Interviewer: The target is a putative HTH-type transcriptional regulator, with this sequence: MITAYILIVVKSGSEEKVAKRLSADQRVKDVNIVYGEYDIISKVTTENMEDLQKFIIKNIRSIKEVQRTSTMISLK

The starting design is a 92-residue minibinder: NNHGSSAVLIITLPDAPLEEFLKRLEGGLKKVKSWIKNGVTNIEAIIPIPDGKYADLMIKLAAEAAEDDSLNAEEQLKLLISKVKEAIKAQQ

How does it sit on the target?

Designer: Every structure and binding effect here comes from prediction rather than measurement. The binder's second strand pairs with a target strand, with A45, I47 and I49 making backbone hydrogen bonds to target L75, I73 and T71. Its second helix covers target I2, M49, T71 and I73, and its third helix meets target L75 and K76.

Interviewer: Call the best design so far the parent sequence. What does the binder substitution P50H do?

Designer: It is predicted to be beneficial and joins the parent sequence. Neither residue at this loop position holds a steady target contact. Nearby, binder I49 trades packing on target T71 for a backbone hydrogen bond to target S70, while binder K60 reaches target Q53. Removing proline may let the strand's end adjust.

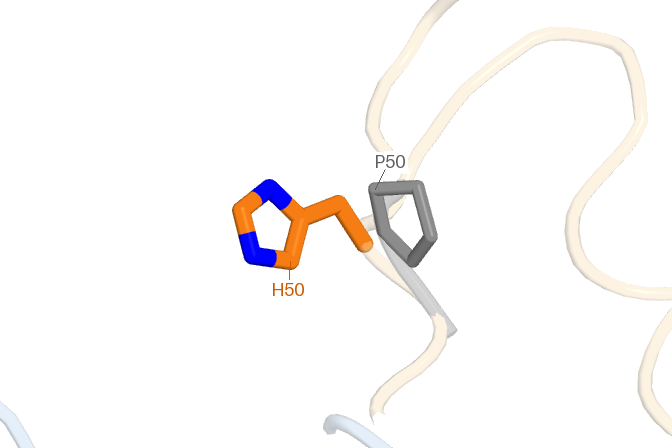
P50H, with the old side chain gray and the new orange; target residues, blue in other close-ups, are too distant to appear. Here and below, any dashes link polar atoms that lie close in one sampled model; the text counts only contacts that most of the models share.

Interviewer: What about E44L, I59N and Q76F together?

Designer: Predicted binding is much weaker, with no reliable placement on the target. In the parent sequence, E44 and Q76 hydrogen-bond to target S74 and K76, respectively, and I59 rests on target T71. Any of the substitutions could be responsible.

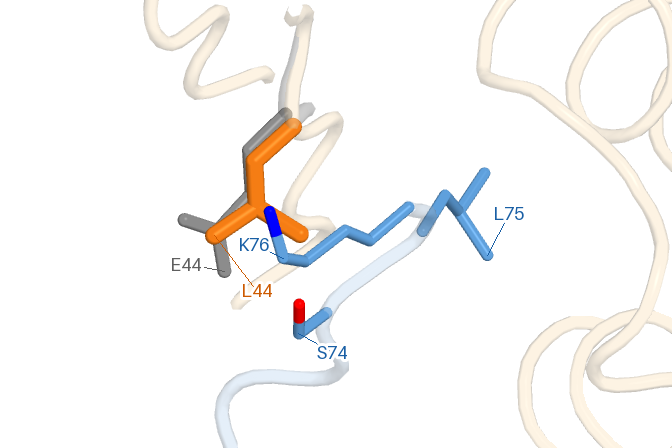
E44L overlaid on the parent pose, with target S74, L75 and K76.

Interviewer: And K60R, in the second helix?

Designer: The calculation strongly disfavors it. Arginine keeps lysine's charge and its packing against target M49 and Q53, so the contacts don't explain the drop.

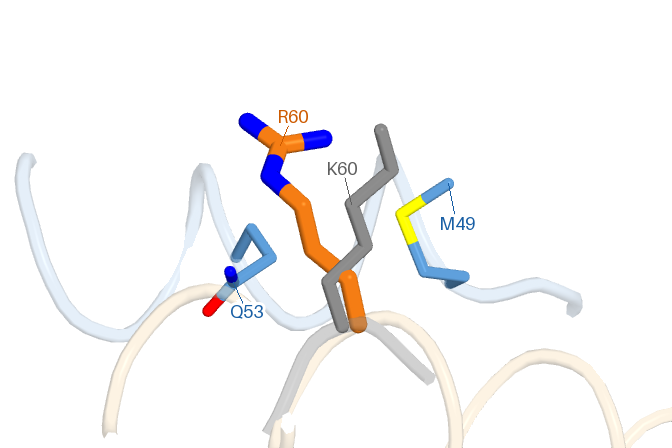
K60R with target M49 and Q53.

Interviewer: How does K60N compare?

Designer: It is predicted to be neutral, so lysine stays. Asparagine still touches target M49 but not Q53, suggesting that neither the Q53 contact nor the positive charge is essential.

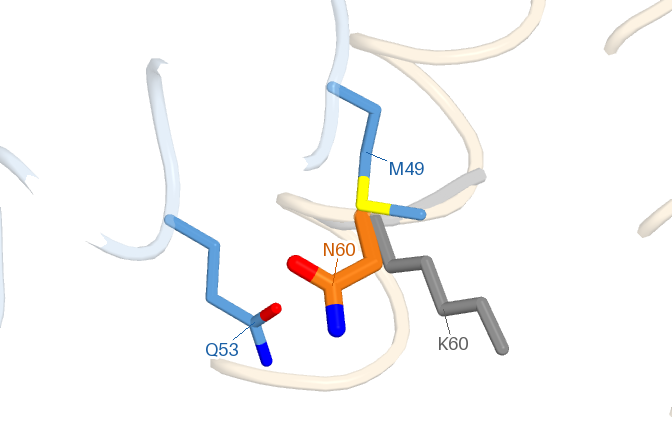
K60N beside target M49 and Q53.

Interviewer: What happens with I46W, on the second strand?

Designer: This design is a far poorer predicted binder. Tryptophan keeps isoleucine's contact with target M72 and extends to target S74, but binder E44 loses its hold on target S74 and K76. The large ring may crowd out those interactions.

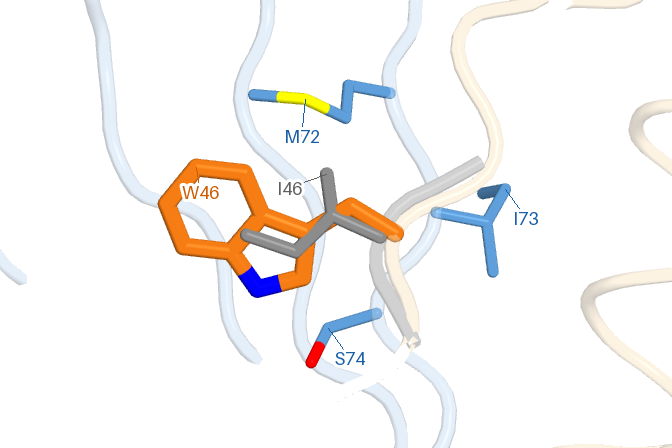
I46W with target M72, I73 and S74.

Interviewer: And I47L with D69W and Q76Y?

Designer: They are predicted to destabilize the complex greatly, leaving its arrangement uncertain. Binder I47 and Q76 normally lie against target L75, and the loop residue D69 hydrogen-bonds to the backbone of target M1. The new shapes may fit badly, but their effects can't be separated.

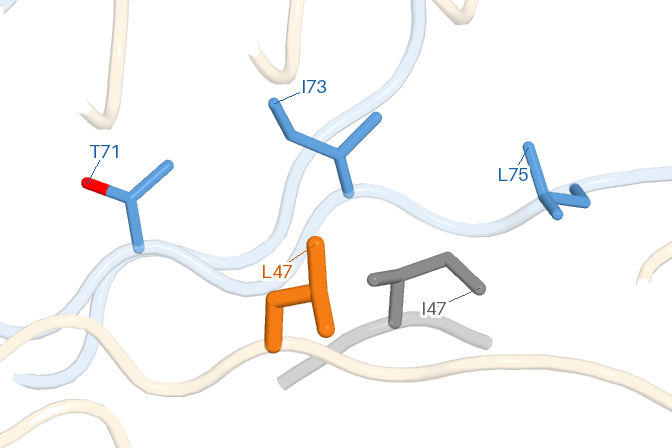
I47L with target T71, I73 and L75.

Interviewer: What do I43D, E64Y and Q76D give?

Designer: Much weaker predicted binding, and no trustworthy pose. In the parent sequence, I43 on the second strand only grazes the target, E64 leans on target M49, and Q76 bonds to the backbone of target K76. Aspartate's side chain cannot donate a hydrogen bond as glutamine's can, which is one possible cost.

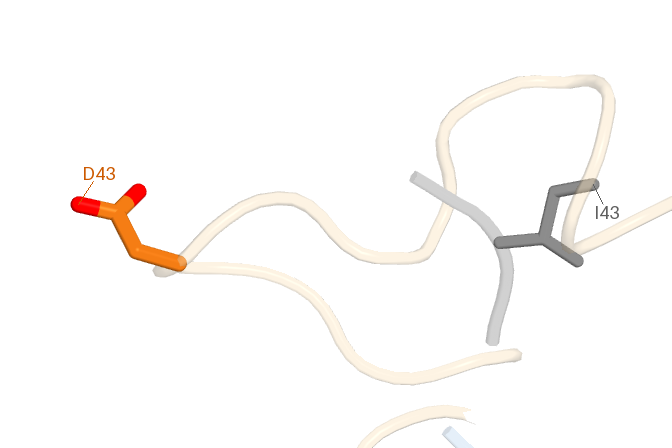
I43D overlaid on the parent pose, with no target residue near enough to draw.

Interviewer: How does I59H fare in the second helix?

Designer: It is predicted to be highly deleterious. Isoleucine sits against target T71, whereas the histidine design has no dependable placement. A polar ring probably suits this spot less than an aliphatic side chain does.

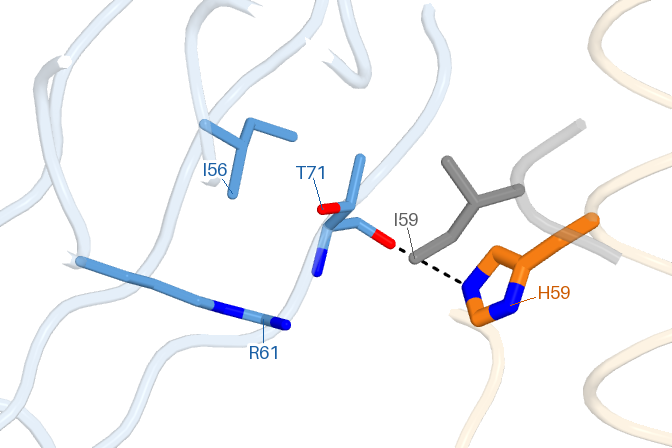
I59H with target I56, R61 and T71.

Interviewer: And K60V?

Designer: Predicted binding is far weaker. Lysine's contacts with target M49 and Q53 give way to an uncertain pose. Since asparagine is tolerated, shortening alone is an unlikely cause; valine's branching near the backbone may suit this helical site poorly.

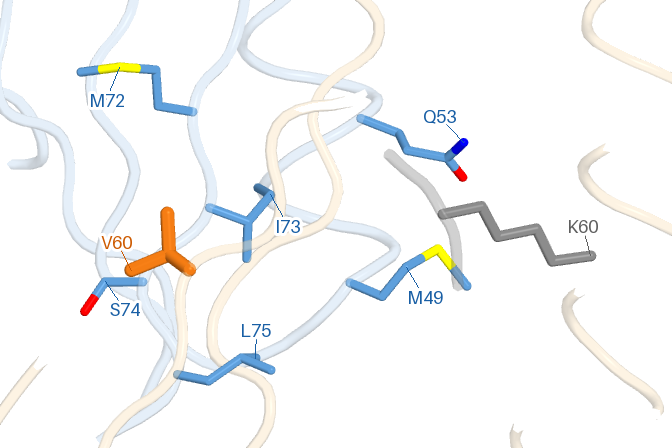
K60V overlaid on the parent pose, with target residues including M49 and Q53.

Interviewer: What about I59V?

Designer: Predicted binding is about the same, and isoleucine stays. Valine preserves the packing on target T71, although binder D56 loses a salt bridge to target R61 and binder K60 leaves target Q53. Set beside histidine, this suggests that aliphatic character matters more here than exact size.

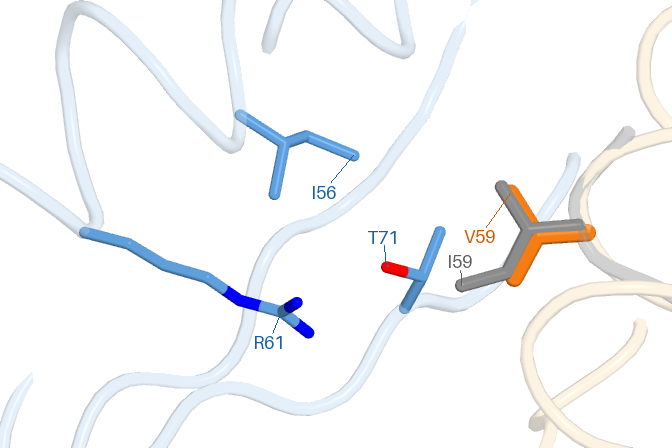
I59V with target I56, R61 and T71.

Interviewer: What comes of combining P48H, D51E and K60R?

Designer: The design is a better predicted binder, and all three enter the parent sequence. On the strand, H48 retains proline's contact with target M72, adds packing on target L7 and hydrogen-bonds to target S70. In the loop, where D51 has no steady partner, the longer E51 reaches target R68 and the backbone of target T69. Binder R60 touches target M49 but not Q53. Elsewhere, binder D56 gains a backbone hydrogen bond to target Q53, while some contacts with target M1, I2 and M49 disappear.

Because K60R alone is strongly disfavored, the gain plausibly comes from the other two, but neither is isolated.

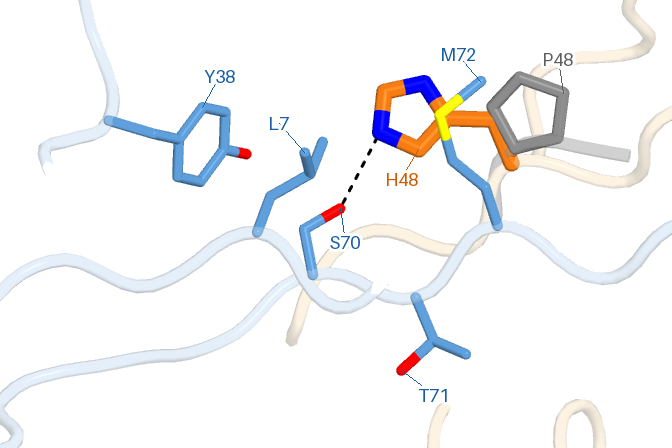
P48H with target L7, Y38, S70, T71 and M72.

Interviewer: What does I47R do on the second strand?

Designer: It is predicted to destabilize the complex severely. Isoleucine pairs its backbone with target I73 and lays its side chain against target L75. With arginine no convincing pose emerges, perhaps because a long, charged group fits that nonpolar contact poorly.

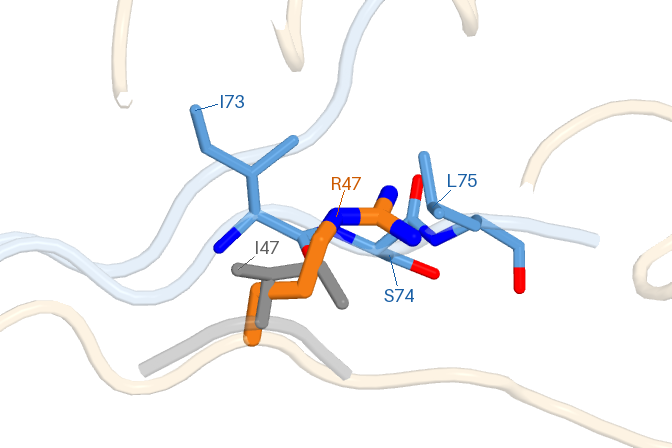
I47R overlaid on the parent pose, with target I73, S74 and L75.

Interviewer: And D56S, in the second helix?

Designer: The calculation is indifferent, so aspartate remains. Serine gives up the salt bridge to target R61 and only brushes target Q53, and binder I49 loses its bond to target S70. Binder A66 and E67 regain contacts with target I2 and M49, which may compensate.

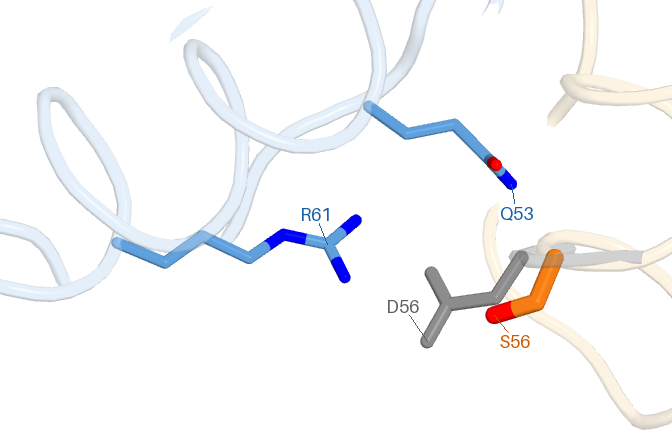
D56S with target Q53 and R61.

Interviewer: How about I47V?

Designer: It makes a much poorer predicted binder, with no settled placement. Valine is just one carbon smaller, so the packing against target L75 seems to need isoleucine's shape as well as its hydrophobicity.

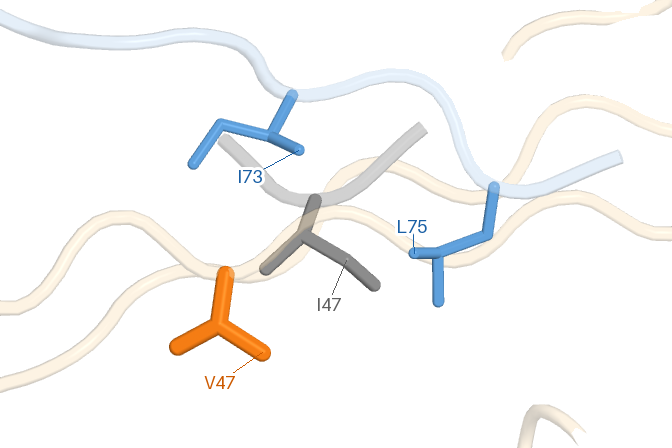
I47V overlaid on the parent pose, with target I73 and L75.

Interviewer: What about D56N, E67Y and Q76D?

Designer: Together they are strongly disfavored by the calculation. Binder N56 replaces the salt bridge to target R61 with a hydrogen bond. Binder Y67 keeps target I2 but loses target N48, and binder D76 keeps target L75 but loses the bond to target K76's backbone. Added packing by binder I59 and A63 evidently doesn't offset the damage, which can't be assigned to one substitution.

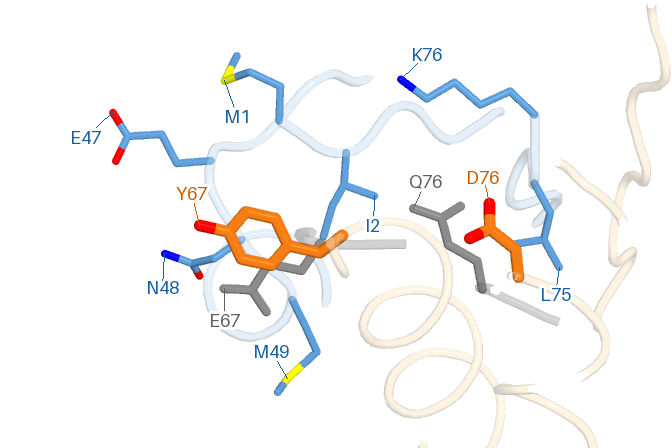
E67Y and Q76D with target residues including I2, N48, L75 and K76.

Interviewer: And I10K, E44N and L77D?

Designer: Predicted binding is far weaker, and the binder can't be placed reliably. In the parent sequence, I10 on the first strand touches target M72, E44 bonds to target S74, and L77 in the third helix meets target L75. Putting charges at two hydrophobic contacts is a plausible cause.

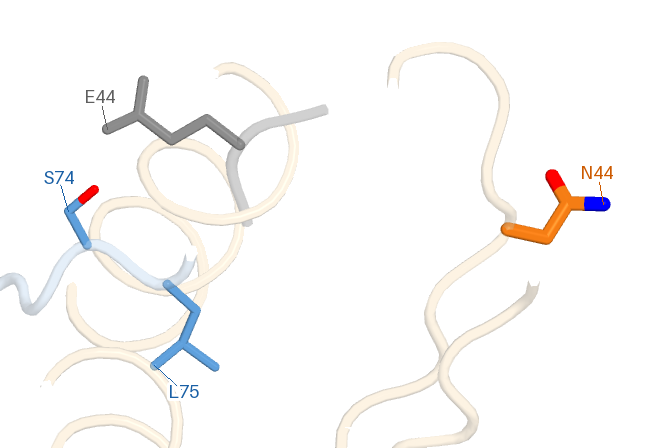
E44N overlaid on the parent pose, with target S74 and L75.

Interviewer: How do I47M, H50F and Q76L fare?

Designer: They are predicted to be very deleterious, with no credible pose. Binder H50 only skims target Y38 and S70, but I47 and Q76 both contact target L75, and leucine cannot reproduce glutamine's side-chain hydrogen bond. The single substitutions at binder position 47 make I47M a suspect, without proving it.

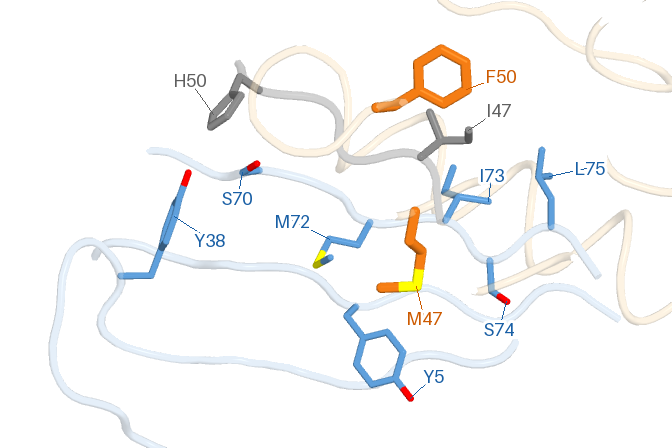
I47M and H50F overlaid on the parent pose, with target residues including Y38, S70, I73 and L75.

Interviewer: And Q76K, in the third helix?

Designer: It is predicted to stabilize the complex and is kept. Like glutamine, lysine lies along target L75 and hydrogen-bonds to the backbone of the target's own K76. Its long chain and charged donor tip may serve both roles better, though the unchanged contacts don't establish why. Elsewhere, binder A66 regains target I2 and binder E67 regains the backbone of target M49, while binder I49 loses its bond to target S70.

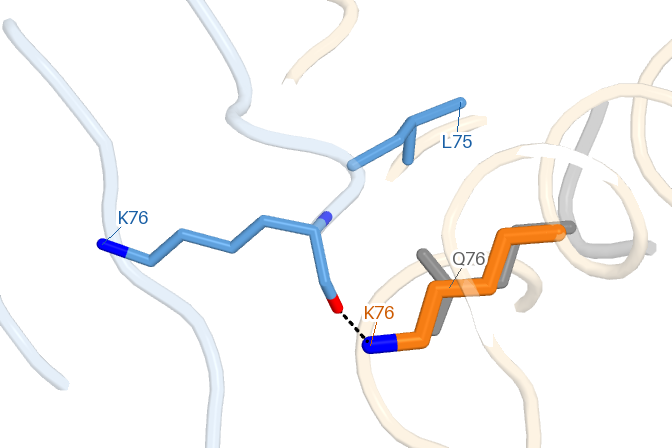
Binder Q76K with target L75 and K76.

Interviewer: Which design is best overall?

Designer: The one carrying P48H, P50H, D51E, K60R and Q76K, a far better predicted binder than the start: NNHGSSAVLIITLPDAPLEEFLKRLEGGLKKVKSWIKNGVTNIEAIIHIHEGKYADLMIRLAAEAAEDDSLNAEEKLKLLISKVKEAIKAQQ

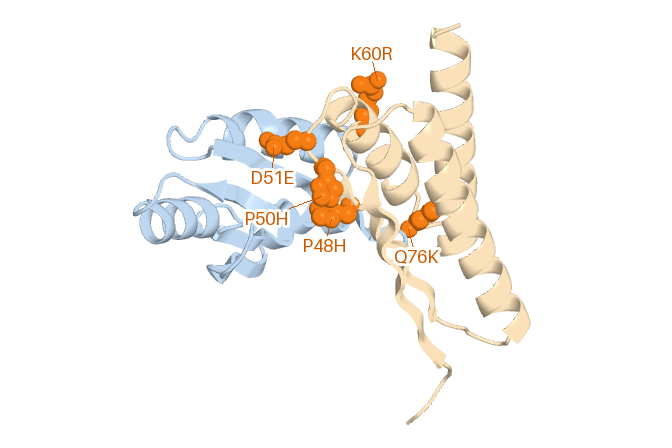
The final complex, with the target pale blue, the binder pale orange and the substituted side chains as orange spheres.

Interviewer: So what does this target want from a binder?

Designer: The predictions favor a strand paired with target T71, I73 and L75 through binder positions 49, 47 and 45. Around it they favor hydrophobic packing: isoleucine at 47 against target L75, isoleucine over tryptophan at 46 against target M72, and isoleucine or valine at 59 against target T71. The best design also keeps L77 on target L75 and its second helix over target I2 and M49.

At the edges, they favor lysine at binder 76, histidine over proline at 50, and H48, E51 and R60 as a set, with E44 still bonded to target S74. The salt bridge from binder D56 appears dispensable. They disfavor valine or arginine at 47, histidine at 59, and valine or arginine as a lone substitution at 60. Aromatic residues, leucine and aspartate at 76, and charges at 10 and 77, also look unfavorable, though that evidence comes only from combined substitutions.